# A minibinder for a TrbG/VirB9 family protein

The binder covered a surface of β-strands and adjoining loops, where hydrophobic side chains lay among charged residues and exposed backbone. This surface belonged to a TrbG/VirB9 family P-type conjugative transfer protein from Ferrovum sp.; the sequence used may be one domain of it. All structures and effects described here were computed by prediction, and none was measured.

Target sequence: MIHPFSLTPQRVHTHYTIKGDAEFRPLEVFDDGRFTWIDMGHPQVLPAVFMIDAEGSRLVNYLLHSPYFVVQRLMPHFLLKLGGTEVEVINSDYSKSSGVQGEVPEQRP

Starting 65-residue binder: SIDLAKLSDKELEELVEREAKKGNLLNPDEFIQKLGDDNFTEKDYDVVYKKYEVLRKKYRKKYFQ

Co-folded model of the target and the binder:
Amino acid sequence: MIHPFSLTPQRVHTHYTIKGDAEFRPLEVFDDGRFTWIDMGHPQVLPAVFMIDAEGSRLVNYLLHSPYFVVQRLMPHFLLKLGGTEVEVINSDYSKSSGVQGEVPEQRP
Amino acid sequence: SIDLAKLSDKELEELVEREAKKGNLLNPDEFIQKLGDDNFTEKDYDVVYKKYEVLRKKYRKKYFQ
Repeated sequence: MIHPFSLTPQRVHTHYTIKGDAEFRPLEVFDDGRFTWIDMGHPQVLPAVFMIDAEGSRLVNYLLHSPYFVVQRLMPHFLLKLGGTEVEVINSDYSKSSGVQGEVPEQRP
Repeated sequence: SIDLAKLSDKELEELVEREAKKGNLLNPDEFIQKLGDDNFTEKDYDVVYKKYEVLRKKYRKKYFQ
């Protein structure tokens, strides 16, 4: 479990619905307004992550910060895929209440 | 630098064989994660994953047995 820094409180959004039954199904998903945190528990596999929006899907990279995958962007709608199996994750609060906001492109070391 | 979604079947096979000769046969998800970029869609994933599985099996038998 990751908690925001106490000196700079951040709003944590936890209203993510996880759909699908797979061994890599996340235990929990939340965001801090900047990054999406995906609690994978003790994963034995590394599924691909696809962000989904009105323009379609695209592969996103993530950092391994066990037990989390950390994606350095907001993803109100995304897929985890491994072979023919997928898990869909949606936070409806973003799709209903907010317009499209710019996203900072993720960089890789 | 490689646009994985735009490789022809021939180009993909040449890449996979070249990597297999070096002893590099990643699992399909590792292959896609390493070489995919933000132009790679979930539809591209379904296509490339299936093609790569076939090629991986072929070249594993050829170079790793």

In the starting model, binder Phe40 reached from a loop to target Phe50 and Leu59. Glu42, Tyr45, Asp46 and Tyr49 on the binder's third helix faced the area around target Phe50, Lys81 and Gly83, while Asp29 on its second helix rested against target Leu82. Each mutant was made from, and compared with, the best design so far, called the baseline. All mutations were in the binder.

Mutant 1. The pair p.Asp29Glu + p.Phe40Leu ranked far lower than the baseline. Asp29 had touched target Leu82, and Phe40 had lain against target Phe50 and Leu59, with a backbone hydrogen bond to the latter. The mutant could not be placed reliably on the target, and this comparison alone could not divide the loss between the mutations.

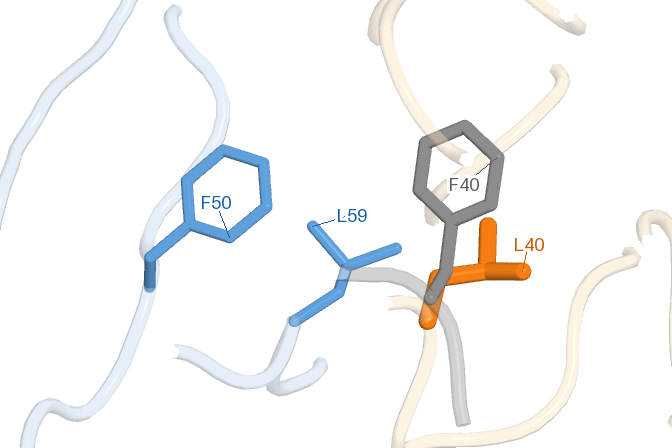
The p.Phe40Leu mutation is shown with the old side chain in gray, the new one in orange, and target Phe50 and Leu59 in blue. Only one of the repeated predictions is pictured each time, with dashes for its possible hydrogen bonds; the text goes by what most predictions agree on, which may be fewer bonds.

Mutant 2. With p.Phe40Tyr, the design came out far behind in the prediction. Tyrosine added only a hydroxyl to the ring, yet no dependable docking remained. The polar group may have been hard to accommodate beside the nonpolar target Phe50 and Leu59.

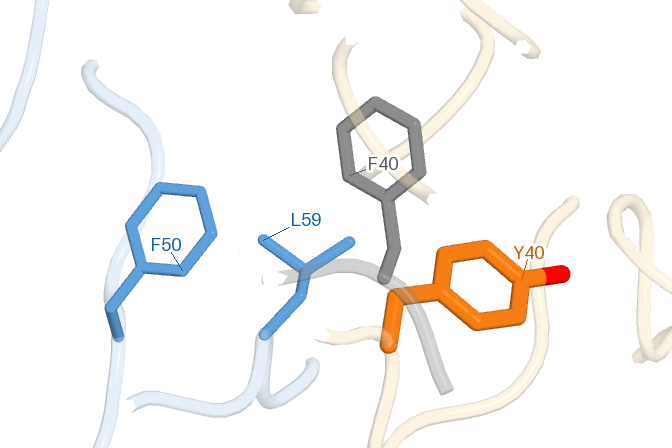
The p.Phe40Tyr mutation is shown beside target Phe50 and Leu59.

Mutant 3. The p.Phe40Val mutant ranked about level with the baseline and was not kept. Valine lost the contact with target Phe50 but retained both the packing and the backbone hydrogen bond with target Leu59. Elsewhere, binder Gln33 gained a contact with target Tyr62, which may have offset the loss of the ring.

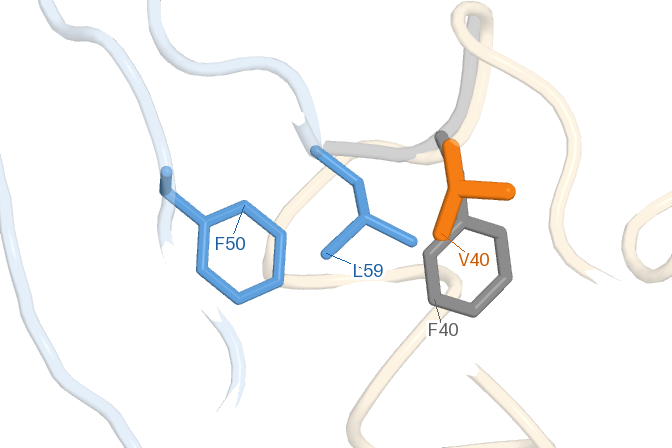
The p.Phe40Val mutation appears with target Phe50 and Leu59.

Mutant 4. The mutation p.Tyr45Leu was predicted to destabilize the complex greatly. The tyrosine had nestled among target Ala48, Phe50, Lys81 and Gly83 and hydrogen-bonded to the Gly83 backbone. With leucine, the binder's position became uncertain, probably because this side chain offered neither a broad ring nor a hydroxyl.

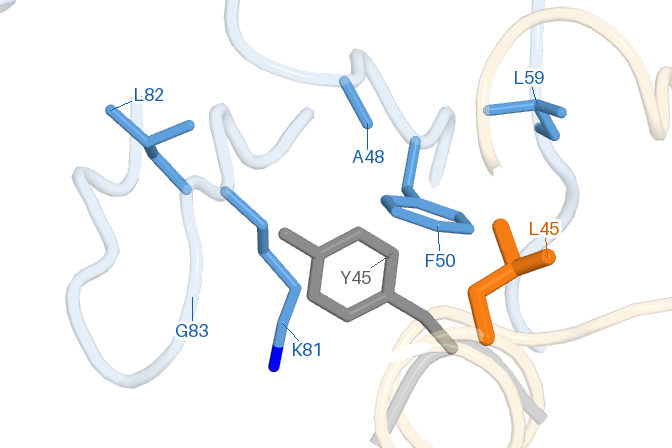
The p.Tyr45Leu mutant is laid onto the baseline pose, with target residues including Ala48, Phe50, Lys81 and Gly83.

Mutant 5. The design carrying p.Glu42Trp ranked lower. Glutamate had formed a salt bridge with target Lys81 while sitting near the like charge of target Glu86. Tryptophan kept the backbone hydrogen bond to target Ser57, lay against target Leu79, Lys81 and Glu86, and hydrogen-bonded to Glu86. Binder Glu30 and Gln33 also gained contacts with target Leu46 and Tyr62, respectively. These gains apparently did not make up for losing the salt bridge and the packing against target Phe50 and Ser57.

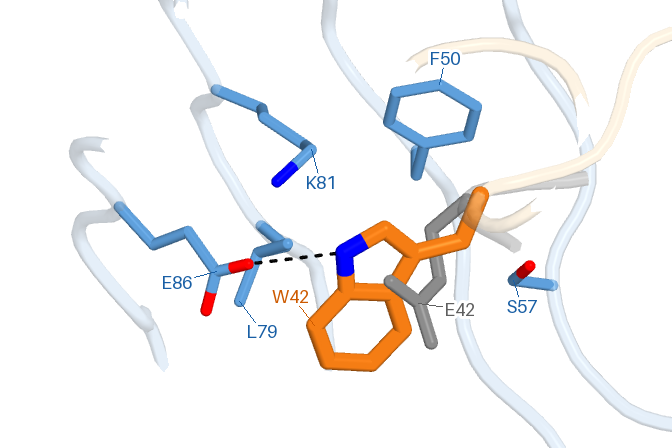
The p.Glu42Trp mutation is shown among target Phe50, Ser57, Leu79, Lys81 and Glu86.

Mutant 6. The combination p.Asp29Ile + p.Tyr45Lys came out far behind in the prediction. No trustworthy arrangement of the complex remained from which to read new contacts. Placing a charged, flexible lysine where the ring had met target Ala48 and Phe50, close to the positive target Lys81, was a plausible cause, but neither mutation was tested alone.

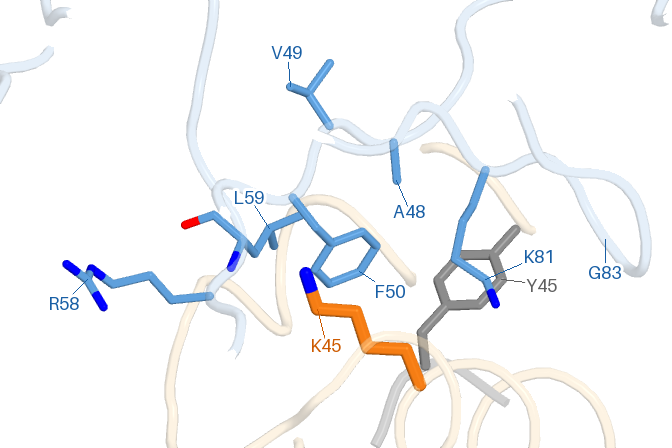
The p.Tyr45Lys mutation is overlaid on the baseline pose, near target Ala48, Phe50, Lys81 and Gly83.

Mutant 7. On its own, p.Phe40Leu ranked lower. The defined contacts with target Phe50 and Leu59 gave way to an uncertain placement, so the contacts did not explain why leucine fared worse than valine. The drop was smaller than in mutant 1, suggesting that p.Asp29Glu had added to that loss.

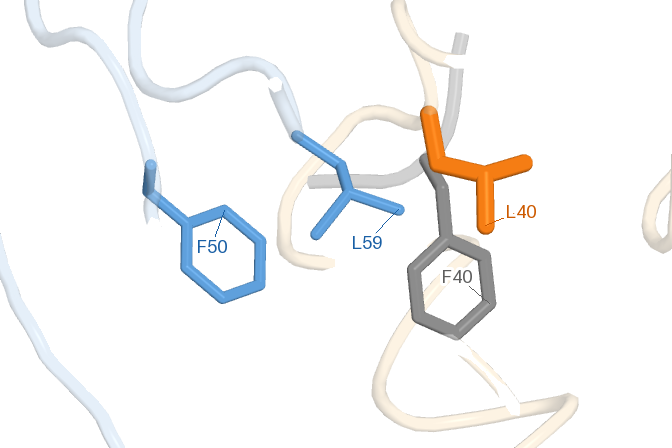
The p.Phe40Leu mutation is drawn next to target Phe50 and Leu59.

Mutant 8. The mutation p.Glu42Val was predicted to stabilize the complex, and this design became the baseline. Valine preserved the packing against target Phe50 and Ser57 and the backbone hydrogen bond to Ser57. It no longer reached target Leu79, and it met target Lys81 through packing in place of the salt bridge. The benefit probably came from removing a negative charge near target Glu86 while still covering Phe50 with a compact side chain.

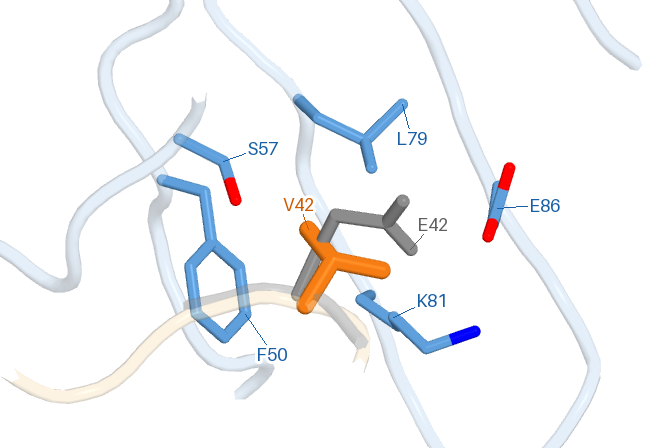
The p.Glu42Val mutation appears with target Phe50, Ser57, Leu79, Lys81 and Glu86.

Mutant 9. Repeated on the new baseline, p.Tyr45Leu ranked far lower. Here the tyrosine had also touched target Leu82 and had hydrogen-bonded to the backbone of both target Lys81 and Gly83. Leucine again left the binder without a reliable position, so binder Val42 did not appear to relieve the dependence on Tyr45.

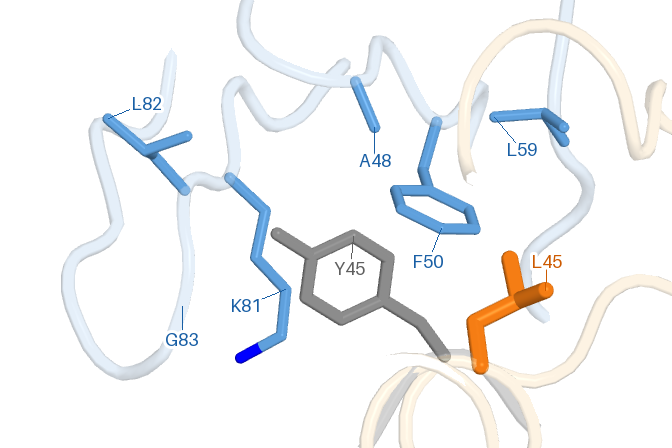
The p.Tyr45Leu mutant is superposed on the baseline pose, with target residues including Phe50, Lys81, Leu82 and Gly83.

Mutant 10. With p.Glu30Met + p.Asp46Glu, the design came out behind in the prediction. Glu30, on the second helix, had only grazed target Leu46, and methionine found no consistent partner. At binder position 46, the longer glutamate kept the salt bridge with target Lys81. These contacts revealed neither the reason for the loss nor which mutation caused it.

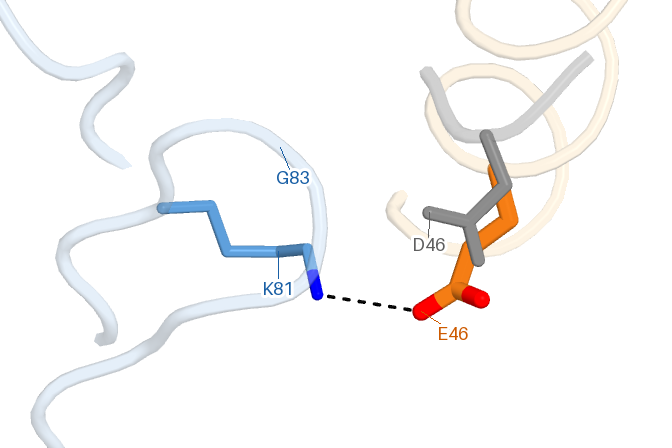
The p.Asp46Glu mutation is shown with target Lys81 and Gly83.

Mutant 11. The loop mutation p.Asp37Leu was predicted to destabilize the complex. Aspartate had made only a marginal contact with target Leu59, whereas leucine settled against it, so the contacts did not account for the result. Aspartate may have better suited the shape or solvent exposure of the binder's loop.

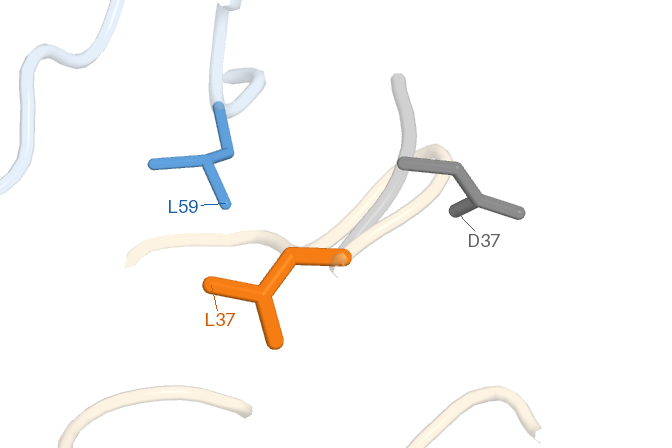
The p.Asp37Leu mutation is drawn beside target Leu59.

Mutant 12. The p.Asp29Ser mutant ranked higher and became the baseline, with Val42 retained. Aspartate had touched target Leu46 and Leu82 and hydrogen-bonded to the Leu46 backbone; serine bonded instead to the backbone of target Ala48 and Lys81. Binder Gln33 gained a hydrogen bond to the backbone of target Val49, although binder Tyr45 lost contact with target Leu82. A smaller, uncharged hydrogen-bonding residue seemed to let the second helix fit the target's exposed backbone better.

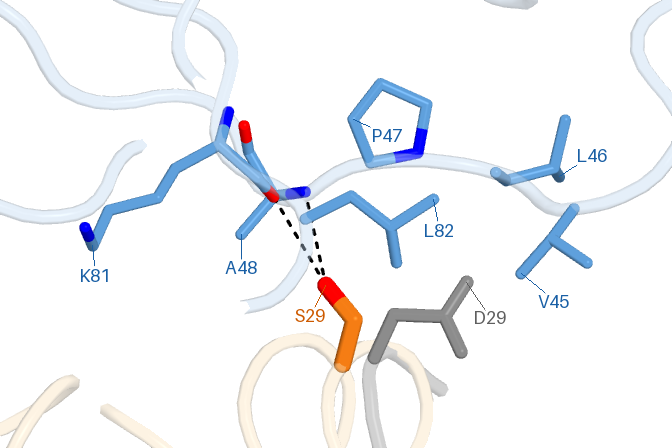
The p.Asp29Ser mutation is shown among target Val45, Leu46, Pro47, Ala48, Lys81 and Leu82.

Mutant 13. After p.Val42Phe, the design came out far behind in the prediction. Phenylalanine kept the contacts with target Phe50 and Ser57 and reached target Ile52 and Leu79, but it lost valine's packing against target Lys81. Together with the tryptophan result, this suggested that a bulky aromatic group fitted the site poorly even when it found new neighbors.

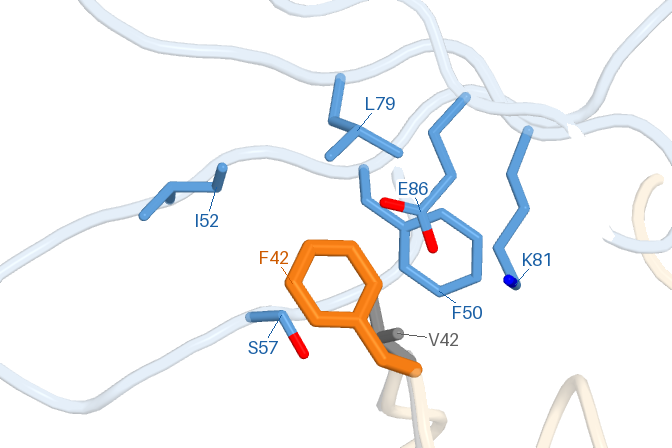
The p.Val42Phe mutation appears with target Phe50, Ile52, Ser57, Leu79, Lys81 and Glu86.

Mutant 14. The mutation p.Tyr45Arg was predicted to destabilize the complex severely. Without the tyrosine's ring packing and its hydrogen bonds to the backbone of target Lys81 and Gly83, no convincing docking emerged. Arginine could donate hydrogen bonds, but its charge and flexibility probably made it a poor substitute beside target Phe50 and Lys81.

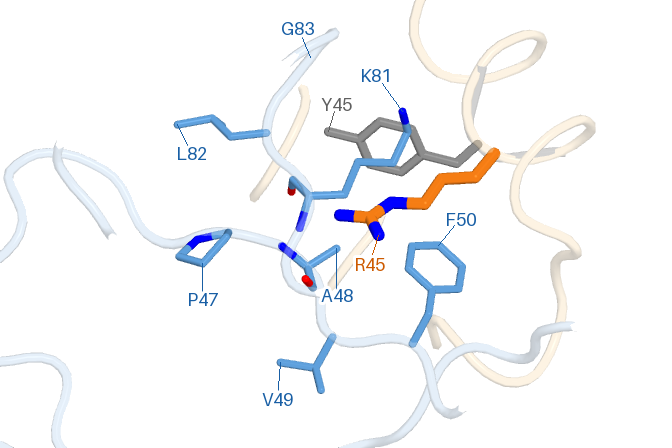
The p.Tyr45Arg mutant is laid onto the baseline pose, near target Ala48, Phe50, Lys81 and Gly83.

Mutant 15. The design with p.Gln33Gly ranked lower. From the second helix, glutamine had hydrogen-bonded to the backbone of target Val49 and Val60 and leaned on target Tyr62, whereas glycine merely brushed target Asn61. Binder Ser29 also lost its bond to target Lys81, and binder Phe40 its contact with target Phe50. Gln33 therefore seemed to help seat the wider interface, although glycine may also have loosened the helix.

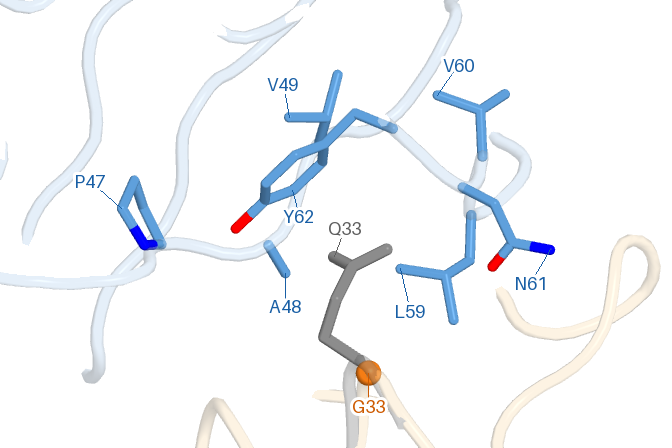
The p.Gln33Gly mutation is shown with target residues including Val49, Val60, Asn61 and Tyr62.

Mutant 16. The pair p.Asn27Glu + p.Leu35Tyr came out ahead in the prediction, and both mutations were kept. Asn27, in a loop, had lightly touched target Val45, but glutamate made no lasting contact, and neither did the old or new residue at position 35 on the second helix. New packing appeared elsewhere: binder Glu30 with target Leu46, binder Gln33 with target Leu59, and binder Tyr45 with target Leu82. The effect was presumably indirect and could not be assigned to either mutation.

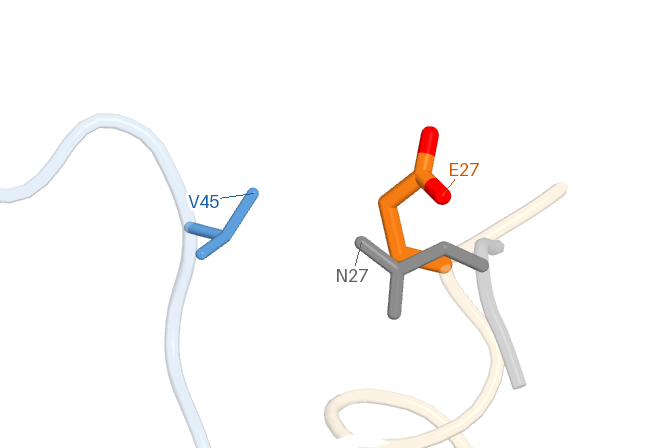
The p.Asn27Glu mutation is drawn with target Val45.

The best design overall carried p.Asn27Glu + p.Asp29Ser + p.Leu35Tyr + p.Glu42Val. It ranked far higher than the starting binder, and its interface was predicted with confidence.

Final sequence: SIDLAKLSDKELEELVEREAKKGNLLEPSEFIQKYGDDNFTVKDYDVVYKKYEVLRKKYRKKYFQ

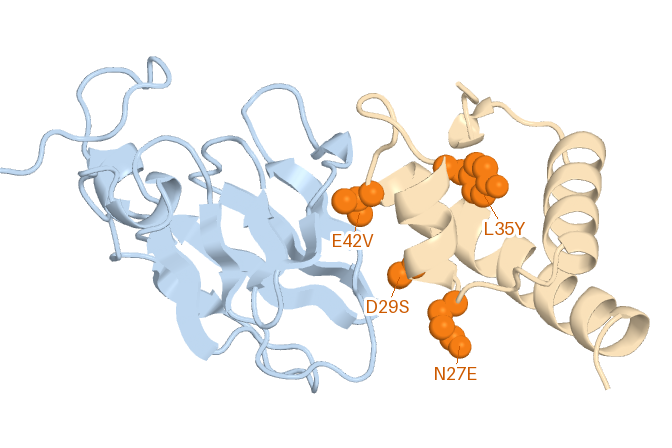
The whole final complex is shown with the target in pale blue, the binder in pale orange, and the side chains that differ from the start as orange spheres.

The predictions favored an interface built around binder Tyr45, whose ring lay among target Ala48, Phe50 and Lys81 to Gly83 while the residue hydrogen-bonded to the target backbone. Beside it, they favored a compact, nonpolar valine at binder position 42 and phenylalanine at position 40, over target Phe50 and Leu59; valine was tolerated at 40 in the starting design. On the second helix, they favored neutral polar residues able to bond to the target backbone, namely Ser29 and Gln33. Binder Asp46 retained its salt bridge to target Lys81, and Glu27 and Tyr35 were favored as a pair without steady target contacts of their own.

The predictions argued against aliphatic or positively charged replacements for binder Tyr45, large aromatics at position 42, tyrosine or leucine at 40, leucine at 37 and glycine at 33. Overall, they favored well-fitted side chains and hydrogen bonds to the target's exposed backbone over added hydrophobic bulk at the interface.